Side-chain replacements in an antibody Fv modelled against a JetD protein

The surface covered by the antibody Fv was a mostly helical patch of the Wadjet protein JetD C-terminal domain-containing protein, where exposed leucines lay among polar residues and beside a loop tryptophan. All structures and binding outcomes described here were predicted by computation, and none came from an experiment.

Target sequence: MDESRYVVRIHPEQGGWWVTRPQWSPLRYLREQGALEYAELMAKLHCLTTGQPSGVVVNTGAGDRVVRRYG

Starting Fv: VH: QVQLVQSGPEVKKPGASVKVSCKASGYTFTRYGMSWVRQAPGQGLEWLGWINPKSGETNYAQKFQGRVTMTTDTSTSTASMELRSLRSDDTAVYYCARTVSLYAKSLGGITINVIGPWGQGTLVTVSS VL: DIQMTQSPVSLSASVGDRVTITCRASQSIGKNFNWYQQKPGRAPKLLIYYGDNLYTGGPSRFSGRGSETEFSLTISSLQPEDFATYYCQQGYSYPFTFGQGTKLEIK

The predicted pose of the binder on its target:
Amino acid sequence: MDESRYVVRIHPEQGGWWVTRPQWSPLRYLREQGALEYAELMAKLHCLTTGQPSGVVVNTGAGDRVVRRYG
Amino acid sequence: QVQLVQSGPEVKKPGASVKVSCKASGYTFTRYGMSWVRQAPGQGLEWLGWINPKSGETNYAQKFQGRVTMTTDTSTSTASMELRSLRSDDTAVYYCARTVSLYAKSLGGITINVIGPWGQGTLVTVSS
Amino acid sequence: DIQMTQSPVSLSASVGDRVTITCRASQSIGKNFNWYQQKPGRAPKLLIYYGDNLYTGGPSRFSGRGSETEFSLTISSLQPEDFATYYCQQGYSYPFTFGQGTKLEIK
């Protein structure tokens, strides 16, 4: 995992998809597409606003998969 | 680091126009919008509008529609705001501010907007 | 236009106090909501963006909360340099609007 990268994570749980990020309460979406779009939006917002590199990771139980990087 | 440096103070008579400039540095000018916000003496903050430097698209608050023009020059990384038909209640500090705008298609088509960092401000005084 | 109503309009507190400033939107705005700090004679500074994200270089004693119509800014342990006016702002729809401000005085 990149040392200073701001990472937004999504994972499936109990028929939904959860979005997690540092110092923030998890959010639940019914579908992966909604969770993914929100995660990408938050990671991109962070990168543009702060200049910190960011990314999105999906974990379906078989390990982390990086699906997006910003910066 | 992001810097927004504005032109100096202006004194104008009612009916005149004023043009305030804002030179940006420390970021890719065309990747961010530019908002203009004013603050009358002892008062709160009032957004005038926004311009996209890449496309030239603008959105003006209805209160200023017809009196304000916002422009950019990408070769000099400079945004400008012209306010016409000045009145005494236009006396204020005028700020430029970098604006992040993001669109969330599947989340109901919401545009997210974050204003900042800000320029140092330009005092415009309108008096007889 | 979306009206942003801050409370209190002003307050005095001592160094070390926990301070909370609130803001109400006249309609739901999700988390498209920002906080600014402004010291006399200075430009506003972005402090919290998109509800609860602390802007780069901001002190960790500042936190934002809320969604939809009710929002708050909390300073966990007030410092002398926190004397300022604080503004909330909605970024949900044009025209973007600000609260009337909360002047924080350090006793």
């Amino acid at each position: 995992m990149d040392e200073s990268r701001y990472v937004v994570r999504i994972h499936p749980e109990q028929g939904g998809w959860w979005v997690t990020r540092p110092q923030w309460s998890p959010l639940r979406y019914l579908r992966e597409q909604g969770a993914l779009e929100y995660a990408e939006l938050m990671a991109k917002l962070h990168c543009l606003t702060t200049g910190q590199p960011s990314g999105v990771v999906v974990n379906t139980g078989a390990g982390d998969r990086v699906v997006r990087r910003y910066g | 680091q992001v810097q927004l440096v504005q032109s100096g103070p202006e004194v104008k008579k009612p009916g005149a126009s004023v043009k305030v400039s804002c030179k940006a540095s420390g970021y890719t000018f065309t990747r961010y919008g530019m908002s203009w916000v004013r603050q009358a003496p002892g008062q709160g903050l009032e957004w005038l509008g926004w311009i996209n430097p890449k496309s030239g698209e603008t959105n003006y608050a209805q209160k200023f529609q017809g009196r304000v023009t916002m422009t950019t020059d990408t070769s000099t990384s400079t945004a400008s705001m012209e306010l016409r038909s000045l009145r005494s209640d236009d006396t204020a500090v005028y700020y430029c501010a970098r604006t992040v705008s993001l669109y969330a298609k599947s989340l109901g088509g919401i545009t997210i907007n974050v204003i900042g960092p800000w320029g140092q401000g330009t005092l415009v005084t309108v008096s007889s | 236009d979306i009206q942003m109503t801050q409370s209190p309009v002003s307050l005095s507190a001592s160094v070390g106090d926990r301070v909370t400033i609130t803001c109400r939107a006249s309609q739901s705005i999700g988390k498209n909501f920002n906080w600014y700090q402004q010291k006399p004679g200075r430009a506003p500074k972005l402090l919290i963006y998109y509800g609860d994200n602390l802007y780069t270089g901001g002190p960790s004693r500042f936190s934002g909360r809320g969604s939809e119509t009710e929002f708050s800014l909390t300073i966990s342990s007030l410092q002398p340099e926190d004397f300022a006016t604080y503004y909330c702002q909605q970024g949900y729809s044009y025209p973007f609007t600000f609260g009337q401000g909360t002047k924080l005085e350090i006793k």

Residues were numbered sequentially along each chain, without an antibody numbering scheme. Each variant was made from, and compared with, the best design at that point, called the parent.

Variant 1 changed light-chain Tyr50 to Ile in CDR-L2, removing a ring that rested on target Met42 and Leu45. The predicted effect was strongly negative, and no binding arrangement could be modelled with confidence. Isoleucine is hydrophobic too, so the site probably depended on the reach or flat shape of tyrosine.

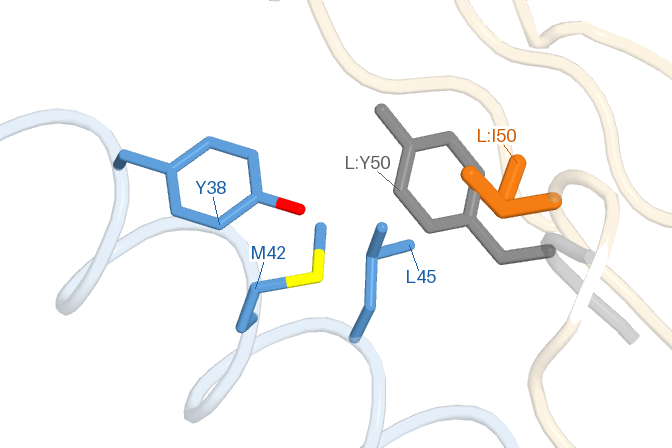
Light-chain Tyr50 to Ile near target Tyr38, Met42 and Leu45, with the old side chain gray, the new one orange and target residues blue. Throughout, dashed lines are the polar contacts of just the one model drawn; the discussion ignores those that don't recur across predictions.

Variant 2 combined heavy-chain Ser106 to Gly with light-chain Tyr50 to Val and Asp52 to Glu. The serine had hydrogen-bonded to target Glu37, and the tyrosine had covered target Met42 and Leu45. The aspartate had formed a salt bridge with target Arg21 and a hydrogen bond with target Trp24. This variant underperformed in silico, and its placement was uncertain. Losing the ring again was a plausible cause, although the three effects could not be separated.

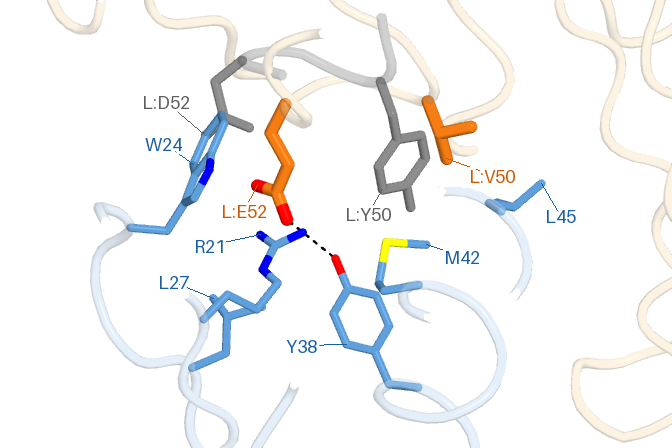
Light-chain Asp52 to Glu and Tyr50 to Val near target Arg21, Trp24, Met42 and Leu45.

Variant 3 changed light-chain Tyr55 to His in CDR-L2, where the tyrosine had leaned on target Thr49. It was expected to be a stronger binder and became the parent. Histidine hydrogen-bonded to the backbone of target Thr49 and lay against Thr50, suggesting that a smaller polar ring suited the helix end. The gain came despite the loss of hydrogen bonds from heavy-chain Arg98 to that same backbone and from heavy-chain Ser106 to target Glu37.

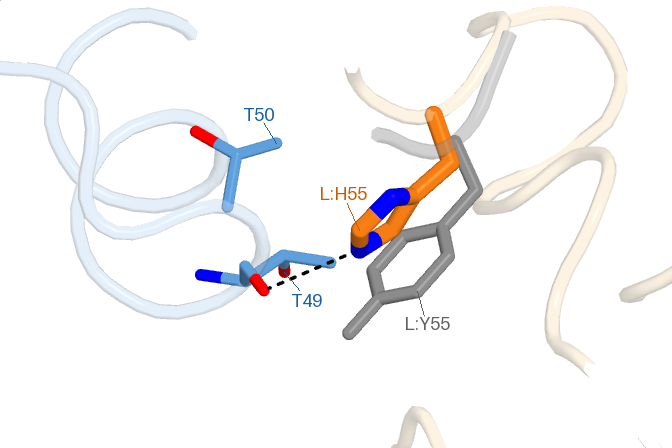
Light-chain Tyr55 to His beside target Thr49 and Thr50.

Variant 4, heavy-chain Leu102 to Lys, altered a CDR-H3 residue nestled among target Leu41, Lys44, Leu45 and Leu48. A large predicted loss followed, with no reliable model of the complex. A positive charge was probably costly among leucines, which cannot replace its surrounding water, and next to another lysine.

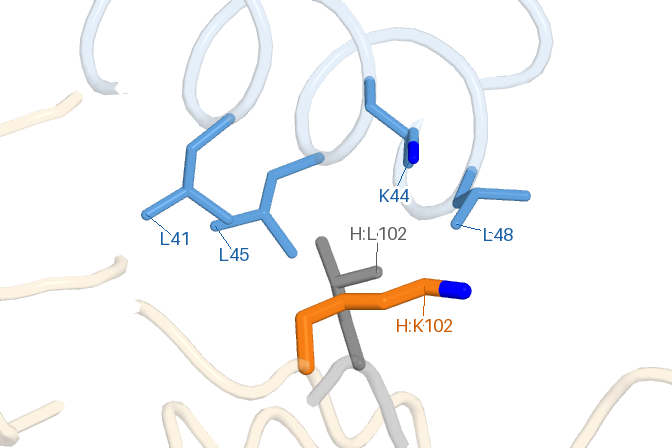
Heavy-chain Leu102 to Lys among target Leu41, Lys44, Leu45 and Leu48.

Variant 5 carried heavy-chain Val100 to Ile and Val114 to Pro, plus light-chain Asn53 to Ile. The first valine had pressed on target Leu48, the second had grazed target Leu45 and Thr49, and the asparagine had hydrogen-bonded to target Arg21. The set was predicted to be severely damaging and left the binding mode unresolved. Crowding by isoleucine, distortion of CDR-H3 by proline or the missing hydrogen bond could each have contributed.

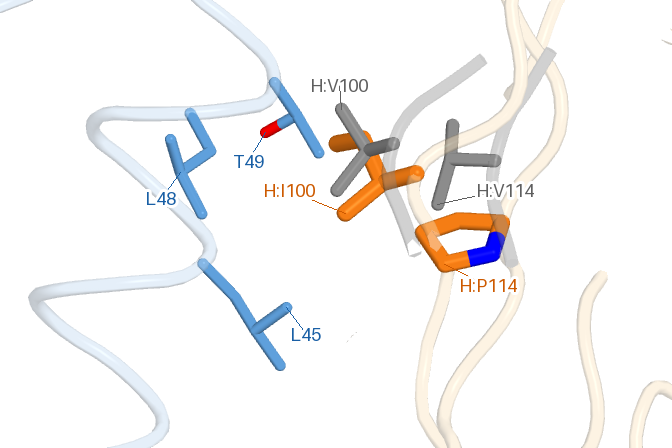
Heavy-chain Val100 to Ile and Val114 to Pro near target Leu45, Leu48 and Thr49.

Variant 6 reversed a CDR-L1 charge with light-chain Lys31 to Asp, at a position that only brushed target Trp24. It was expected to be a weaker binder. The aspartate remained equally peripheral, while heavy-chain Ser106 and Leu107 lost their packing against target Glu37 and Leu41, respectively. The local contacts did not explain these more distant changes.

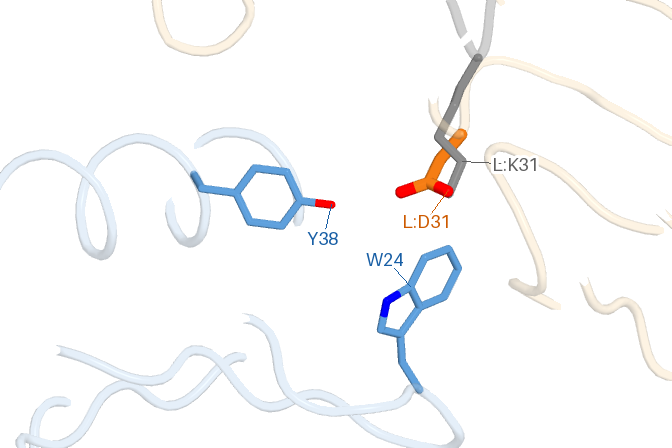
Light-chain Lys31 to Asp with target Trp24 and Tyr38.

Variant 7 joined light-chain Lys31 to Asp with light-chain Asp52 to Ile and heavy-chain Ala104 to Ser. In the parent, the lysine skimmed target Trp24, the aspartate lay against it, and the alanine touched target Leu41. The predicted effect was positive, and all three replacements were carried forward.

Light-chain Ile52 packed against target Gln23 and Trp24, and light-chain Asp31 now met Trp24 as well, whereas heavy-chain Ser104 hardly reached target Leu41. Light-chain Asn53 switched its hydrogen bond from target Arg21 to Trp24, and heavy-chain Ser106 regained its bond to target Glu37. Better enclosure of the tryptophan may have helped, though no single replacement could be credited. A replacement that was unfavorable alone had thus survived within a favorable set.

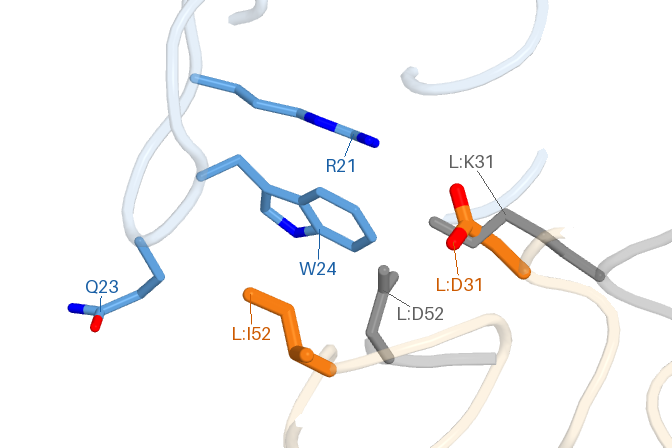
Light-chain Asp52 to Ile and Lys31 to Asp near target Arg21, Gln23 and Trp24.

Variant 8 changed light-chain Thr56 to Tyr, at a CDR-L2 position in faint contact with target Thr50 and Gln52. It was predicted to be tolerated, with essentially no change, and was not retained. Tyrosine lay against both residues, and light-chain His55 gained packing with target Thr49, so extra contact at this rim apparently added little.

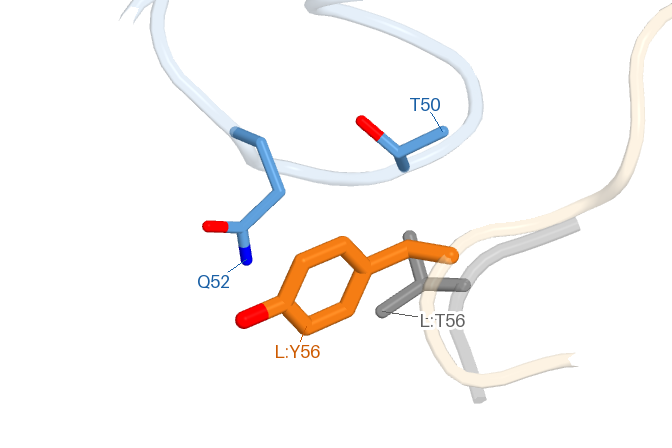
Light-chain Thr56 to Tyr beside target Thr50 and Gln52.

Variant 9 comprised heavy-chain Tyr32 to His and Ser104 to Thr, with light-chain Gly51 to Leu and Ile52 to Phe. The tyrosine had covered target Leu48 and hydrogen-bonded to its backbone, and the isoleucine had met target Gln23 and Trp24. The serine and glycine had only grazed target Leu41 and Trp24, respectively. The variant underperformed badly in silico and could not be placed reliably. Excess bulk in CDR-L2 and a disturbed grip on target Leu48 were both possible explanations.

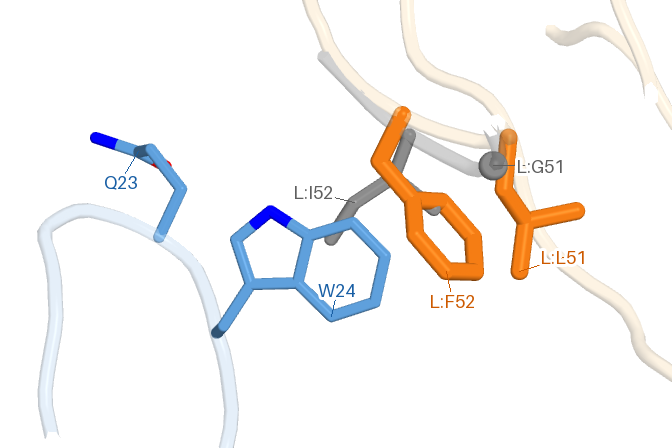
Light-chain Ile52 to Phe and Gly51 to Leu, overlaid on the parent's pose, near target Gln23 and Trp24.

Variant 10 comprised heavy-chain Arg31 to Asn, Gly33 to Leu and Pro53 to Arg, with light-chain Ile52 to Leu. The original arginine had scarcely reached target Leu48, the glycine and proline had no persistent target contact, and the isoleucine had met target Gln23 and Trp24. A predicted gain made this the new parent. Heavy-chain Asn31 settled against target Leu48, while light-chain Leu52 kept only the Trp24 contact. Fuller coverage of target Leu48 may have helped, but indirect effects from heavy-chain Leu33 and Arg53, neither steadily touching the target, could not be excluded.

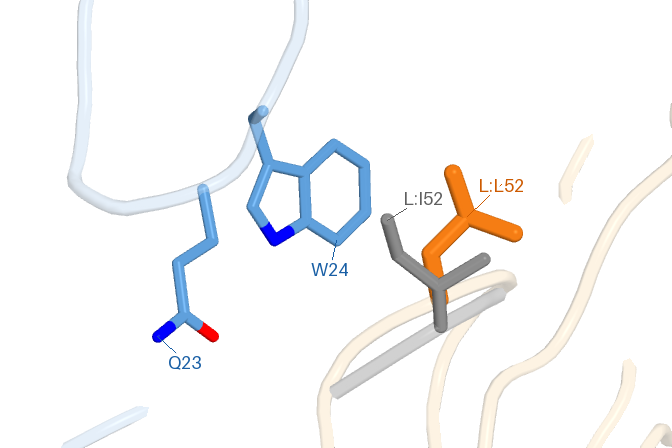
Light-chain Ile52 to Leu beside target Gln23 and Trp24.

Variant 11 altered CDR-H3 through heavy-chain Arg98 to Val, Ser104 to Met, Leu107 to Gln and Ile110 to Leu. In this parent the arginine hydrogen-bonded to the backbone of target Leu48 and Thr49, and the leucine rested on target Glu37 and Tyr38. The isoleucine and, marginally, the serine touched target Leu41. The variant was expected to be a much weaker binder, and no dependable complex emerged. Removing backbone hydrogen bonds while making a hydrophobic contact polar offered a likely explanation.

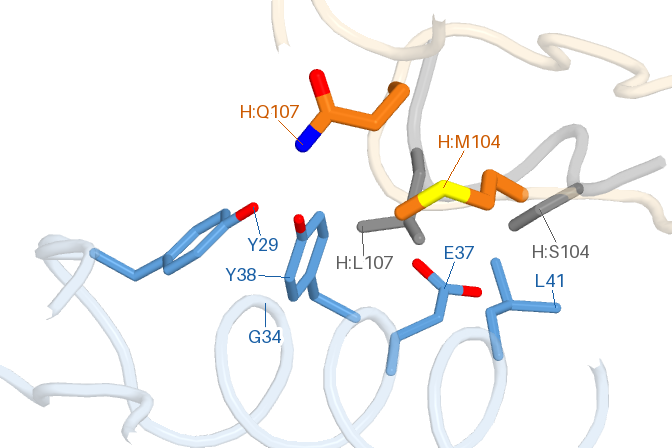
Heavy-chain Leu107 to Gln and Ser104 to Met near target Tyr29, Glu37, Tyr38 and Leu41.

Variant 12 changed only heavy-chain Arg98 to Phe, replacing the side chain bonded to the backbone of target Leu48 and Thr49. The predicted loss was large, and the bound geometry was uncertain. Carbonyls at the end of a helix lack their usual partners, and a phenyl ring cannot donate hydrogen bonds to them. The arginine may also have supported the base of CDR-H3.

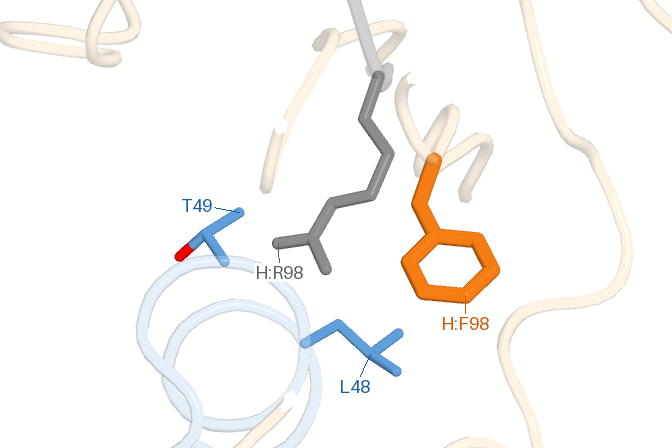
Heavy-chain Arg98 to Phe beside target Leu48 and Thr49.

Variant 13 combined heavy-chain Leu33 to Phe, Val100 to Pro and Ser104 to Gly with light-chain Gly91 to Ala. The valine had packed against target Leu48 and the serine had brushed target Leu41, while the other two lacked lasting target contacts. The predicted effect was sharply negative, with no trustworthy placement. Proline restricts a backbone and glycine loosens it, so CDR-H3 may have changed shape, although the cause was not isolated.

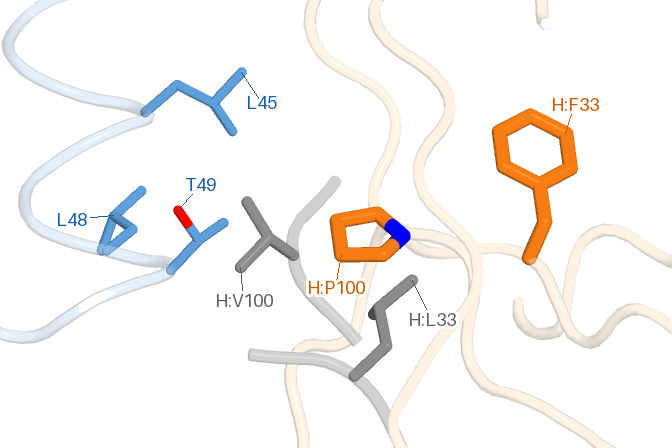
Heavy-chain Val100 to Pro and Leu33 to Phe with target Leu45, Leu48 and Thr49.

Variant 14 changed light-chain Tyr50 to Lys, where the ring had covered target Met42 and Leu45. It was predicted to be highly damaging, and its contacts could not be assigned. Like isoleucine and valine, lysine lacks a broad aromatic face, which again pointed to the ring as the useful feature.

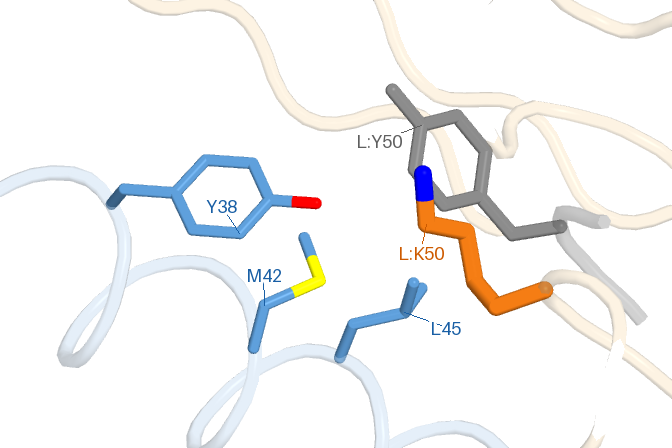
Light-chain Tyr50 to Lys near target Tyr38, Met42 and Leu45.

Variant 15 changed light-chain Asn32 to Ser, at a CDR-L1 position without a consistent target contact. It outperformed the parent in silico and took its place. Serine made no steady contact either, so the interface offered no direct explanation.

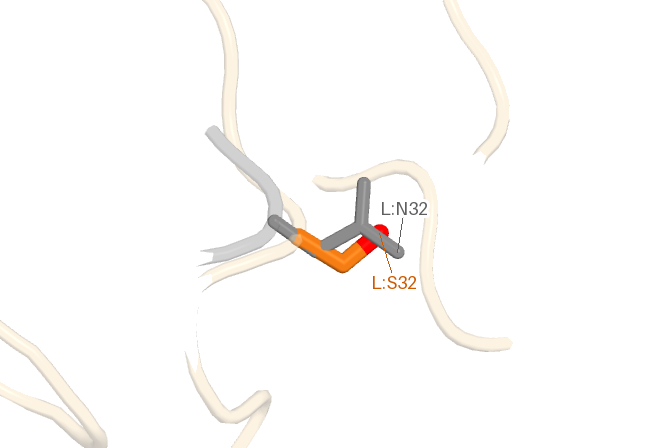
Light-chain Asn32 to Ser, with no target residue near enough to be shown.

Variant 16 carried heavy-chain Val100 to Thr and Ser106 to Lys, with light-chain Tyr50 to Ile and Leu52 to Val. In that order, the old residues had engaged target Leu48, Glu37, the Met42 and Leu45 pair, and Trp24. Much weaker binding was predicted, without a convincing bound structure. The tyrosine replacement had already been damaging alone and might have sufficed, leaving the other three hard to judge.

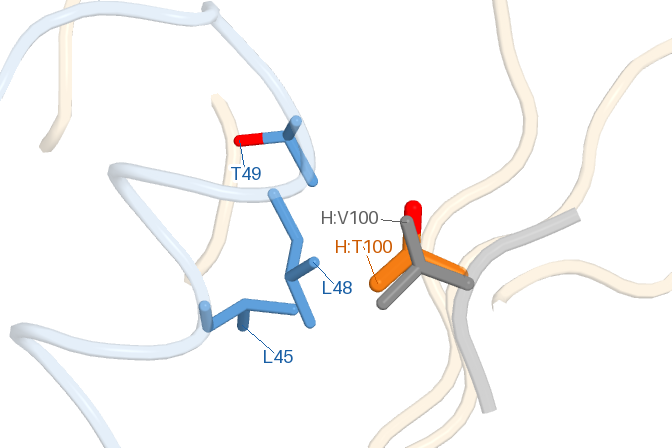
Heavy-chain Val100 to Thr near target Leu45, Leu48 and Thr49.

Variant 17 combined heavy-chain Thr99 to Gly with light-chain Leu52 to Asp, Asn53 to Leu and His55 to Tyr. The threonine had no stable target contact, the leucine and asparagine had lain against target Trp24, and the histidine had bonded to the backbone of target Thr49. The result was a predicted loss. The new light-chain residues preserved those contacts, and light-chain Tyr49 gained a hydrogen bond to target Thr49, but heavy-chain Asn31 lost its packing against target Leu48. That loss, a looser CDR-H3 or a charge beside the tryptophan may have mattered, but the contacts did not settle which.

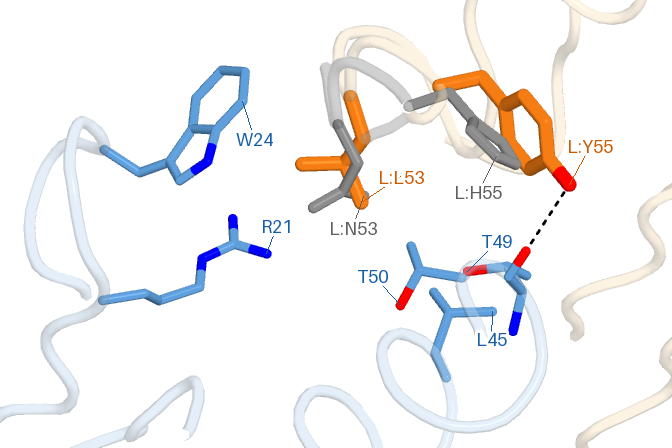
Light-chain Asn53 to Leu and His55 to Tyr near target Arg21, Trp24, Thr49 and Thr50.

Variant 15 was the best design overall and was expected to be a far stronger binder than the starting Fv, with a confidently modelled interface. It had acquired heavy-chain Asn31, Leu33, Arg53 and Ser104, and light-chain Asp31, Ser32, Leu52 and His55.

Final Fv: VH: QVQLVQSGPEVKKPGASVKVSCKASGYTFTNYLMSWVRQAPGQGLEWLGWINRKSGETNYAQKFQGRVTMTTDTSTSTASMELRSLRSDDTAVYYCARTVSLYSKSLGGITINVIGPWGQGTLVTVSS VL: DIQMTQSPVSLSASVGDRVTITCRASQSIGDSFNWYQQKPGRAPKLLIYYGLNLHTGGPSRFSGRGSETEFSLTISSLQPEDFATYYCQQGYSYPFTFGQGTKLEIK

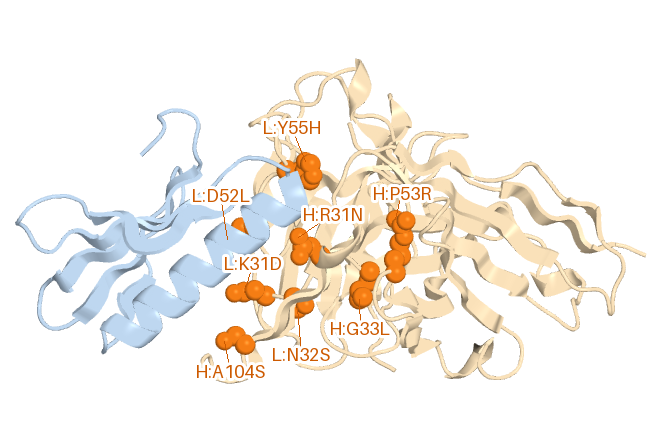
The final complex, with the target pale blue, the Fv pale orange and side chains that differ from the start as orange spheres.

Overall, the predictions favored hydrophobic coverage of the target helix from Tyr38 to Leu48. Heavy-chain Val100, Leu102, Leu107, Ile110 and Ile112 supplied aliphatic side chains, while heavy-chain Tyr32 and light-chain Tyr49 and Tyr50 supplied rings. Among these, single replacements directly supported heavy-chain Leu102 and light-chain Tyr50. At the helix end, the models favored hydrogen-bond donors to the target backbone, notably heavy-chain Arg98 and light-chain His55. Heavy-chain Ser106 and light-chain Tyr49 added bonds to target Glu37 and His46, respectively. Beside target Trp24, leucine or isoleucine at light-chain position 52 appeared suitable, though only combined replacements supported this. The predictions disfavored placing charge among the target leucines, removing the ring of light-chain Tyr50 and making heavy-chain Arg98 hydrophobic. With less certainty, they also argued against new prolines in CDR-H3.